The target was sporulation protein YqfC from Eubacteriales: MEIPEDTFPGCAYLQLFGNRQMKLENYSRIIDYDEKKLLLQCKTCQIELFGHDLLIREYSGTRLTVAGCIEQITFL

The starting antibody Fv, with VH and VL each numbered sequentially, was: VH: QVQLQESGPELVKPGASVKISCKASGYTFTDYAMSWVKQSNGKSLEWIGIIFPKDGVANYNQKFKGKATLTVDQASSTAYMQLNSLTSEDSAVYYCVRVADSDSPFDYWGQGTTLTVSS VL: DIVLTQSPSSIYASLGERVTLTCKASQDIKGWLNWFQQKPGKSPKTLIYRASTLADGVPSRFSGGGSGQDYSLTISSLEFEDIGIYYCLQDYTSRPTFGGGTRLEIK

Predicted starting complex, target first:
């Protein structure tokens, strides 16, 4: 029996390319950002990234691409 | 037609503050980050910081923390930079610059705002 | 911070000459190097991004190259309108930095 495809409306989509890049869709806003930290508001939670050399490479609408070295992701 | 229109020249005394505006037109203001750049002595370029207009979040060059404050007004599509505790070393031309996707940063520049700090 | 060293600081060249400017980074910047032209009295204008990609509307006589720490901008045939200051910029890190500029003049 296959698990049904997850269709949560308005949920953030995170794509990780190792620990060096994260693509995010459907976030609500950036709360805090520097080379060590990125804090994001989403519909049902906050997402907190810690690492080093964090850099927002793409910023458009509700899409975001973060590069650098991601060491920790926390859902708050 | 993307255009960044900065406020006019400023002549101020040491110790004062100034707020430079950058009015954006020809694109969706909240879809692009905005950077500010200082040009000293007609040549030396320094990055001051970046603001993300949808969110109002800014990240600063360490050298300019406490000196510069970046804000936006989404309703008027305008970015602002406030410079505090001015000295003669702050005399420069200041540019706002649109930050595009990762492949073409700093693609449109304002015309520059000349700041002169004199006693 | 990543230091960008541009050389030479000034170039005097004749119309039609091939001109090459260099930008050396203090560390590998993985091709995240951009070139800007500032004509007298004007704002900077993007010429090249990602080391070698021409920005829209830039004449094909401009080209960029290099990798790692060593980058160059070439003007294949110098024209009078090319007078100005040329800057490199790295945006490899979240703290972008500029080179000191190369002033280009016509003999």
């Amino acid at each position: 029996m296959e698990i049904p495809e997850d269709t949560f409306p308005g949920c953030a989509y995170l794509q990780l390319f190792g620990n060096r890049q994260m693509k995010l869709e459907n976030y609500s806003r950036i709360i805090d950002y520097d080379e060590k930290k990125l804090l994001l508001q989403c519909k049902t939670c906050q997402i907190e990234l810690f690492g080093h050399d964090l850099l927002i490479r793409e910023y458009s609408g509700t899409r975001l691409t973060v590069a650098g070295c991601i060491e920790q992701i926390t859902f708050l | 037609q993307v255009q960044l229109q900065e406020s006019g020249p400023e002549l101020v005394k040491p110790g004062a503050s100034v707020k430079i505006s950058c009015k954006a037109s020809g694109y969706t203001f909240t879809d692009y980050a905005m950077s500010w750049v200082k040009q000293s002595n007609g040549k030396s370029l320094e990055w001051i910081g970046i603001i993300f207009p949808k969110d109002g979040v800014a990240n600063y060059n360490q050298k300019f923390k406490g000196k510069a404050t970046l804000t936006v007004d989404q309703a008027s599509s305008t970015a602002y930079m406030q410079l505090n505790s001015l000295t003669s070393e702050d005399s420069a031309v200041y540019y706002c610059v649109r930050v595009a996707d990762s492949d073409s940063p700093f693609d449109y520049w304002g015309q520059g705002t000349t700041l002169t700090v004199s006693s | 911070d990543i230091v960008l060293t541009q050389s030479p600081s000034s170039i005097y060249a004749s119309l039609g000459e091939r001109v090459t400017l260099t930008c050396k980074a203090s560390q590998d910047i993985k091709g995240w190097l951009n070139w800007f032209q500032q004509k007298p009295g004007k704002s900077p204008k993007t010429l090249i991004y990602r080391a070698s990609t021409l920005a829209d509307g830039v004449p094909s006589r401009f080209s960029g190259g290099g990798s790692g720490q060593d980058y160059s901008l070439t003007i294949s045939s110098l024209e009078f309108e090319d007078i100005g200051i040329y800057y490199c910029l790295q945006d490899y890190t979240s703290r972008p930095t500029f080179g000191g500029g190369t002033r280009l003049e016509i003999k």

All structures and binding outcomes described here come from computational prediction rather than measurement.

## Candidate 1

For VH D31→E, G56→E, N59→H and D101→R together, the verdict was improved predicted binding. VH H59 kept the asparagine's packing against target Y33 and also reached D34. VH R101 packed against target S60, whereas the aspartate had only grazed R57. VH E31 lost a hydrogen bond to the target G61 backbone, and VH position 56 still had no stable contact. The added packing may have outweighed the lost bond, although no substitution was tested alone. This candidate became the current lead.

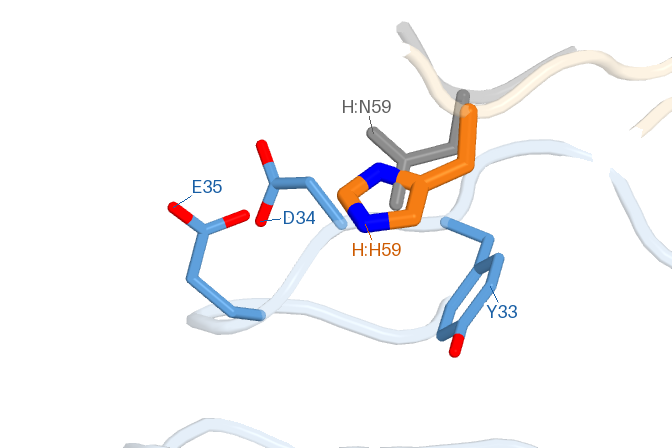
VH N59→H is shown near target Y33, D34 and E35, with the old side chain gray, the new one orange and target residues blue. These views use one predicted model apiece and draw its polar contacts as dashes; the discussion ignores those that don't recur across predictions.

## Candidate 2

The VH D103→Y substitution was predicted to leave affinity about the same. Neither residue made a lasting contact with the target, so the ring apparently had little to contribute. A backbone hydrogen bond appeared between VH R101 and target Y59, but the substitution was not kept.

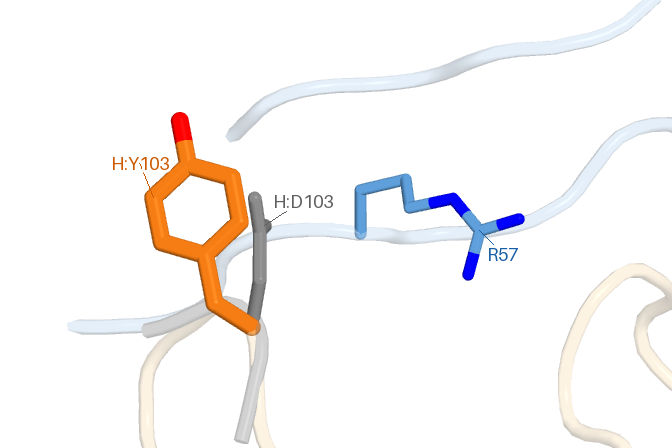
VH D103→Y is shown with target R57.

## Candidate 3

With VH A33→T, VH K54→F and VL D91→E, computed binding weakened relative to the current lead. VH K54 had packed against target Y27 and hydrogen-bonded to Y59 and the backbones of S28 and G61. Phenylalanine, whose side chain cannot donate hydrogen bonds, only brushed this region, a plausible source of the decline. VH T33 packed against target Y59 while VH P53 lost that contact, and VL E91 preserved the backbone bond to target R57. The candidate was dropped.

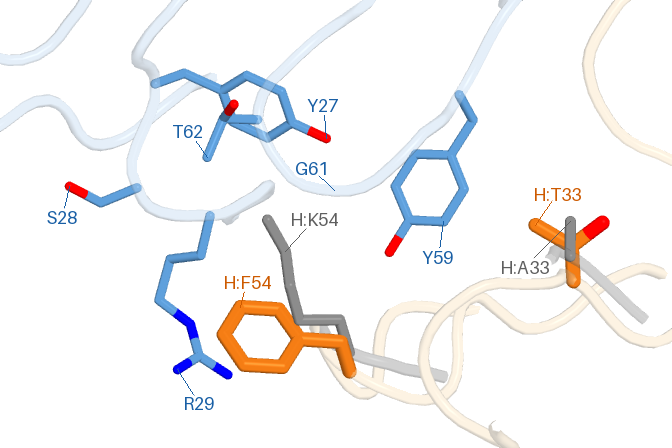
VH K54→F and A33→T are shown with target Y27, S28, R29, Y59, G61 and T62.

## Candidate 4

For VH F52→G, the verdict was far worse predicted binding. The phenylalanine in CDR-H2 had rested against target I30, Y33, I56 and Y59, and without it the Fv could not be placed confidently. Its ring probably anchored the binder on this hydrophobic patch, and it was retained.

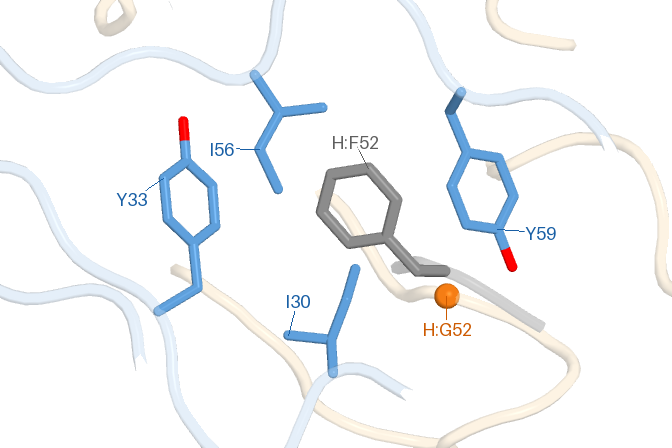
VH F52→G is overlaid on the earlier pose, with target I30, Y33, I56 and Y59.

## Candidate 5

The VH P53→V, VH D55→Y and VL T93→R substitutions were predicted to reduce affinity greatly. VH V53 lost the proline's packing against target Y59. VH Y55 packed more widely than the aspartate but gave up hydrogen bonds to target I30 and Y59. VL R93, replacing a light touch on target L55, reached target D53 but lay near the like charge of R20. Lost contacts and repulsion may both have contributed, and the set was rejected.

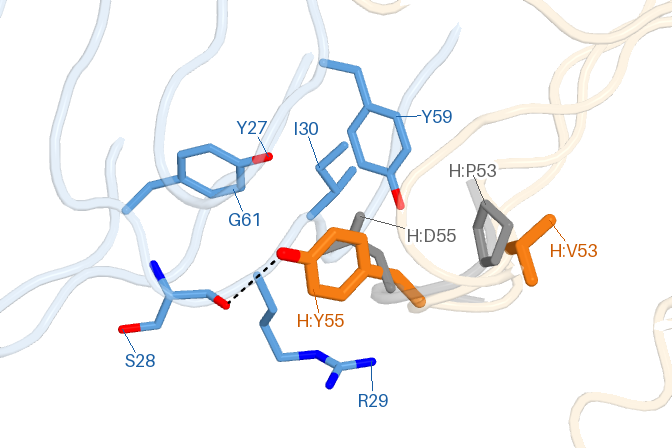
VH D55→Y and P53→V are shown with target Y27, S28, R29, I30, Y59 and G61.

## Candidate 6

With VH E31→D, VH D55→G and VL T93→S, modelled binding improved relative to the current lead. Restoring VH D31 recovered the bond to the target G61 backbone. VH G55 surrendered the aspartate's hydrogen bonds, but neighboring K54 gained a backbone-to-backbone bond with target I30 and packing against Y59. Glycine's small size and flexibility may have let the loop settle against the target strand. VL S93, like threonine, only skimmed target L55. All three substitutions were carried forward.

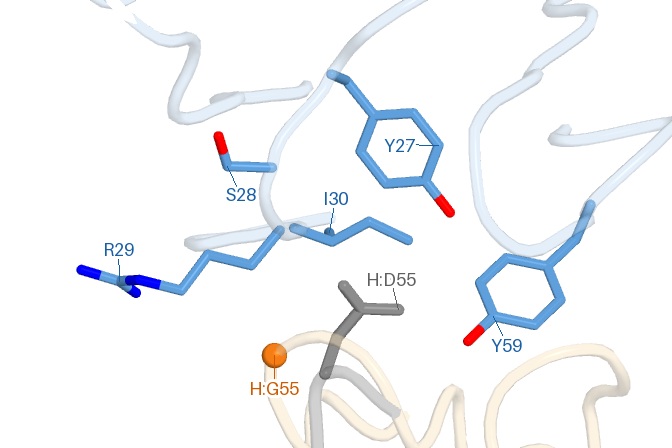
VH D55→G is shown with target Y27, S28, R29, I30 and Y59.

## Candidate 7

For VH K54→V, VH G55→W and VL W32→D, the verdict was much poorer predicted binding. Valine kept none of the lysine's packing or hydrogen bonds. VH W55 spread over target Y27, R29, I30 and Y59, while VH F52 lost its hold on target I30. VL D32 replaced packing against target R57 with a salt bridge. The new contacts apparently could not compensate for those lost, and the current lead stood.

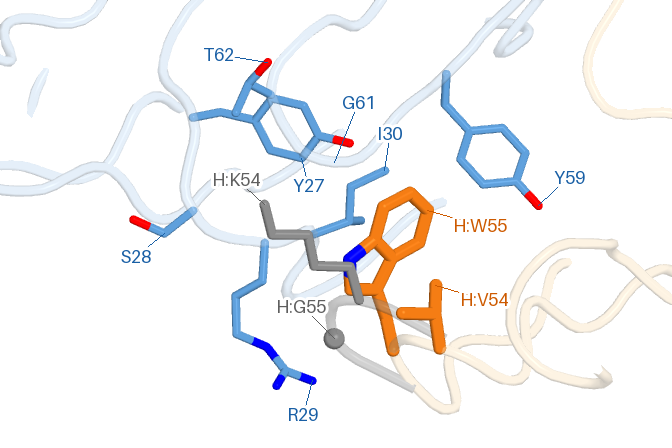
VH K54→V and G55→W are shown with target Y27, S28, R29, I30, Y59, G61 and T62.

## Candidate 8

The VL S93→L substitution was predicted to reduce affinity. Both residues made only marginal contact with target L55 from CDR-L3, so the contacts did not explain the decline. Serine was kept.

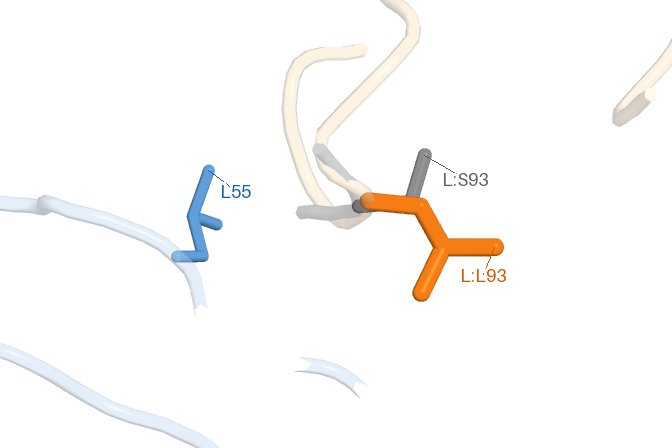
VL S93→L is shown with target L55.

## Candidate 9

With VH S104→M, computed binding improved relative to the current lead. The serine in CDR-H3 had made no stable contact, whereas methionine lay along target strand residues I56, R57, E58 and Y59. Adjacent VH D103 also gained a backbone-to-backbone hydrogen bond with target R57. The long, flexible, nonpolar side chain probably filled space that serine could not reach and steadied the loop. Here the gain belonged to a single substitution, which joined the current lead.

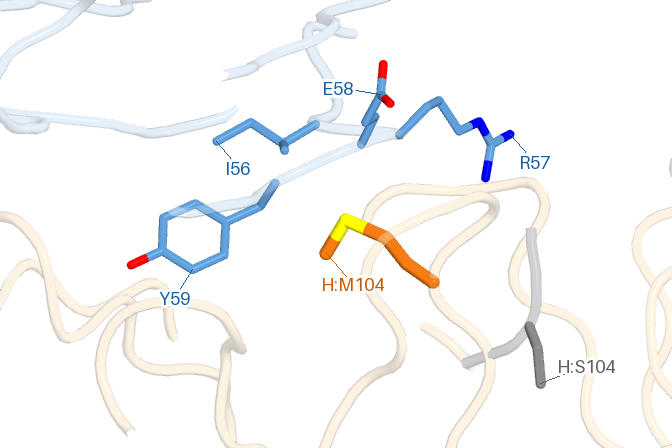
VH S104→M is shown with target I56, R57, E58 and Y59, the old binder overlaid on the new pose.

## Candidate 10

For VH F52→M, VH S102→I and VL S94→R, the verdict was far worse modelled binding. VH M52 touched the same hydrophobic patch as phenylalanine. The other positions exchanged glancing contacts for closer ones: VH I102 with target R57, and VL R94 with target E35, D53, L54 and L55. However, VH K54 lost its backbone bond with target I30, and VH V57 its packing against target D32. Methionine may have fitted less snugly than a flat ring, but its effect was not isolated. None of the changes was kept.

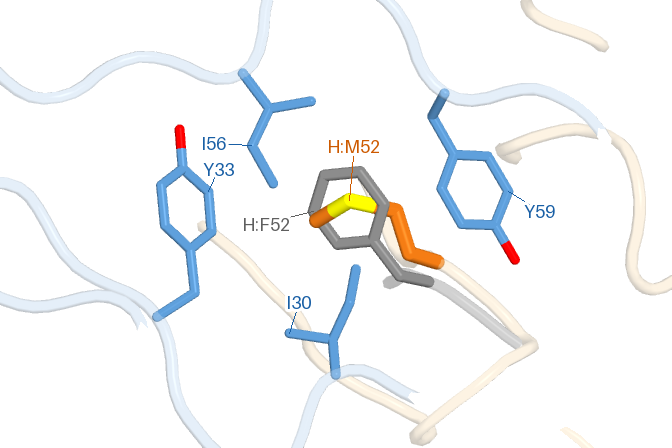
VH F52→M is shown with target I30, Y33, I56 and Y59.

## Candidate 11

The VH D31→S, F52→Y, K54→I and G55→T substitutions were predicted to lower affinity sharply. No reliable binding orientation emerged, so new contacts could not be assessed. Removing the lysine's polar side chain while adding a hydroxyl at the hydrophobic patch may have disrupted the fit of CDR-H2. The candidate was discarded.

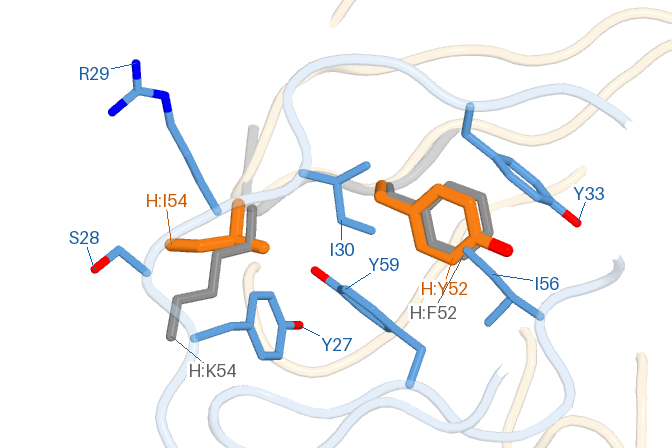
VH K54→I and F52→Y are overlaid on the earlier pose, with target Y27, S28, R29, I30, Y33, I56 and Y59.

## Candidate 12

With VH T30→V, A33→L, F52→A and K54→Y, expected binding weakened greatly relative to the current lead. Again the complex could not be modelled with confidence. Alanine was probably too small to cover the patch held by VH F52, and tyrosine may not have reproduced the lysine's contacts around target S28 and G61. The CDR-H1 changes could also have contributed, and all four were rejected.

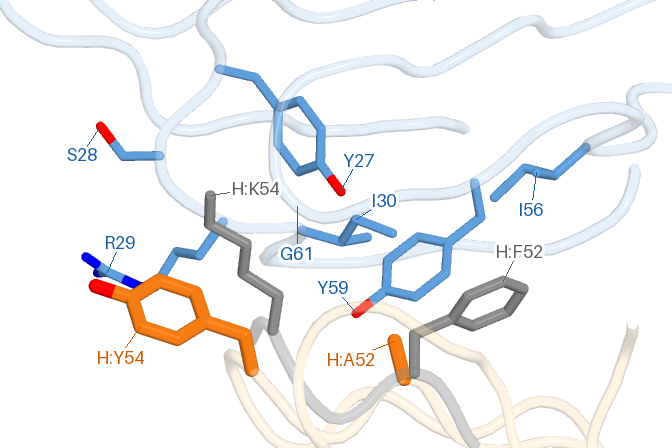
VH K54→Y and F52→A are overlaid on the earlier pose, with target Y27, S28, R29, I30, I56, Y59 and G61.

## Candidate 13

For VH P53→H, VH S102→N and VL Y92→P, the verdict was much worse computed binding. VH H53 only grazed target Y59, where proline had packed, and VH N102 remained as peripheral as serine. VL positions 91 and 92 lost their backbone hydrogen bonds to target R57, perhaps because the rigid proline reshaped CDR-L3. Even a backbone contact can thus depend on residue choice. The current lead was unchanged.

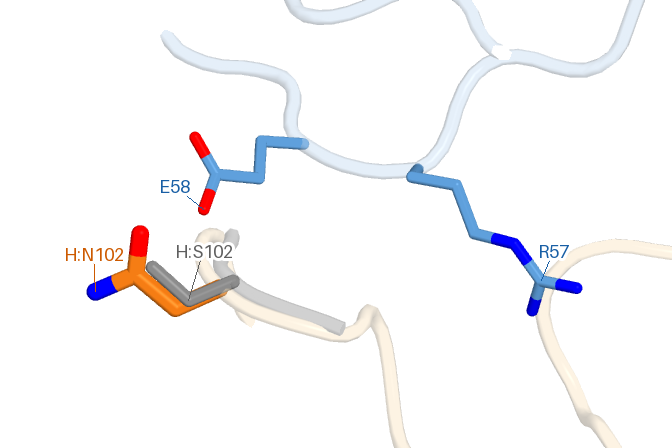
VH S102→N is shown with target R57 and E58.

## Candidate 14

The VH A33→P substitution was predicted to reduce affinity greatly. Proline packed against target Y59, which alanine had scarcely touched. However, VH P53 lost its own packing there, VH D31 its bond to target G61, and VH K54 its packing against target Y27. Threonine at this position had also coincided with the loss at VH P53, suggesting that larger residues crowded the neighboring loop. Alanine was retained.

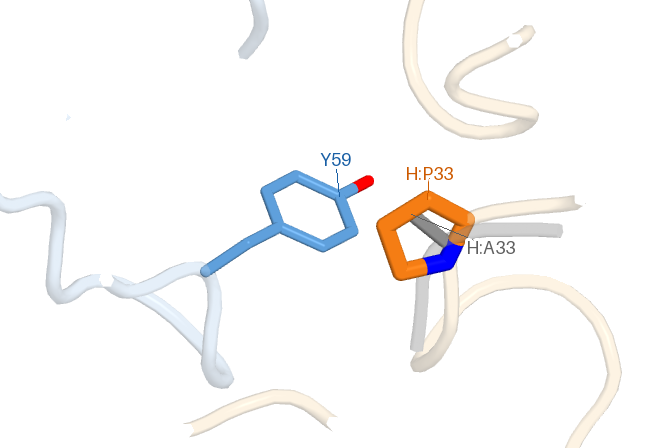
VH A33→P is shown with target Y59.

## Candidate 15

With VH G55→Y, VH R101→S and VL W32→Y, predicted binding fell far below that of the current lead. VH Y55 packed broadly where glycine had hardly touched, but VH T30, D31 and F52 lost contacts with target Y59, G61 and I30, respectively. The same losses had accompanied tryptophan here, suggesting that bulk displaced the surrounding loops. VH S101 kept its backbone bond with target Y59 but lost the arginine's packing, while VL Y32 still lay against target R57. The candidate was not adopted.

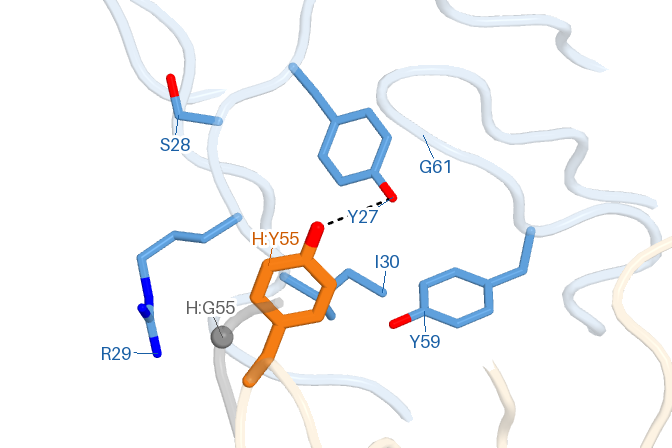
VH G55→Y is shown with target Y27, S28, R29, I30, Y59 and G61.

## The resulting design

Candidate 9 was best overall, with a confidently modelled interface and far better predicted binding than the starting Fv. It carried VH D55→G, G56→E, N59→H, D101→R and S104→M, together with VL T93→S.

Its sequence was: VH: QVQLQESGPELVKPGASVKISCKASGYTFTDYAMSWVKQSNGKSLEWIGIIFPKGEVAHYNQKFKGKATLTVDQASSTAYMQLNSLTSEDSAVYYCVRVARSDMPFDYWGQGTTLTVSS VL: DIVLTQSPSSIYASLGERVTLTCKASQDIKGWLNWFQQKPGKSPKTLIYRASTLADGVPSRFSGGGSGQDYSLTISSLEFEDIGIYYCLQDYSSRPTFGGGTRLEIK

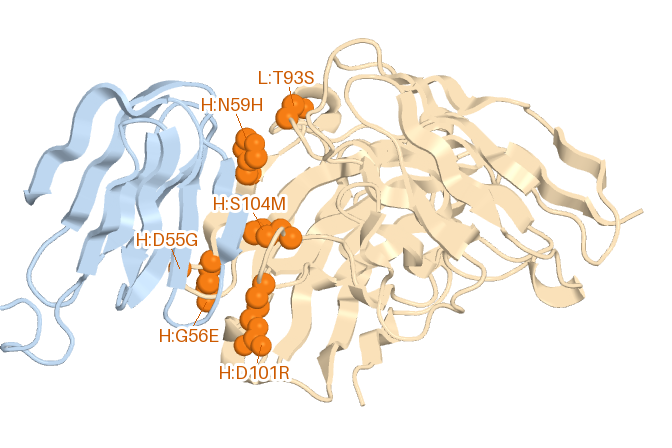
The whole final complex is shown with the target pale blue, the binder pale orange and side chains that differ from the start as orange spheres.

The predictions favored a binder that combined hydrophobic packing with backbone hydrogen bonds along the target's strands. In CDR-H2, this meant phenylalanine at VH 52 against target I30, Y33, I56 and Y59, proline at VH 53, and a long, hydrogen-bonding lysine at VH 54. In CDR-H3, it meant a long nonpolar side chain at VH 104 along target I56 to Y59, the only improvement isolated to one substitution. VH D31, G55, H59 and R101 were favored as parts of combinations. Target R57 was held by the aromatic VL W32 and the backbones of VH D103, VL D91 and VL Y92.

The predictions disfavored glycine at VH 52, proline at VH 33 and leucine at VL 93, each tested alone. They also disfavored every combination that replaced VH F52, P53 or K54, put a large ring at VH 55, or introduced proline at VL 92. Added bulk was generally unfavorable where it came at the expense of the contacts around target I30, Y59 and G61.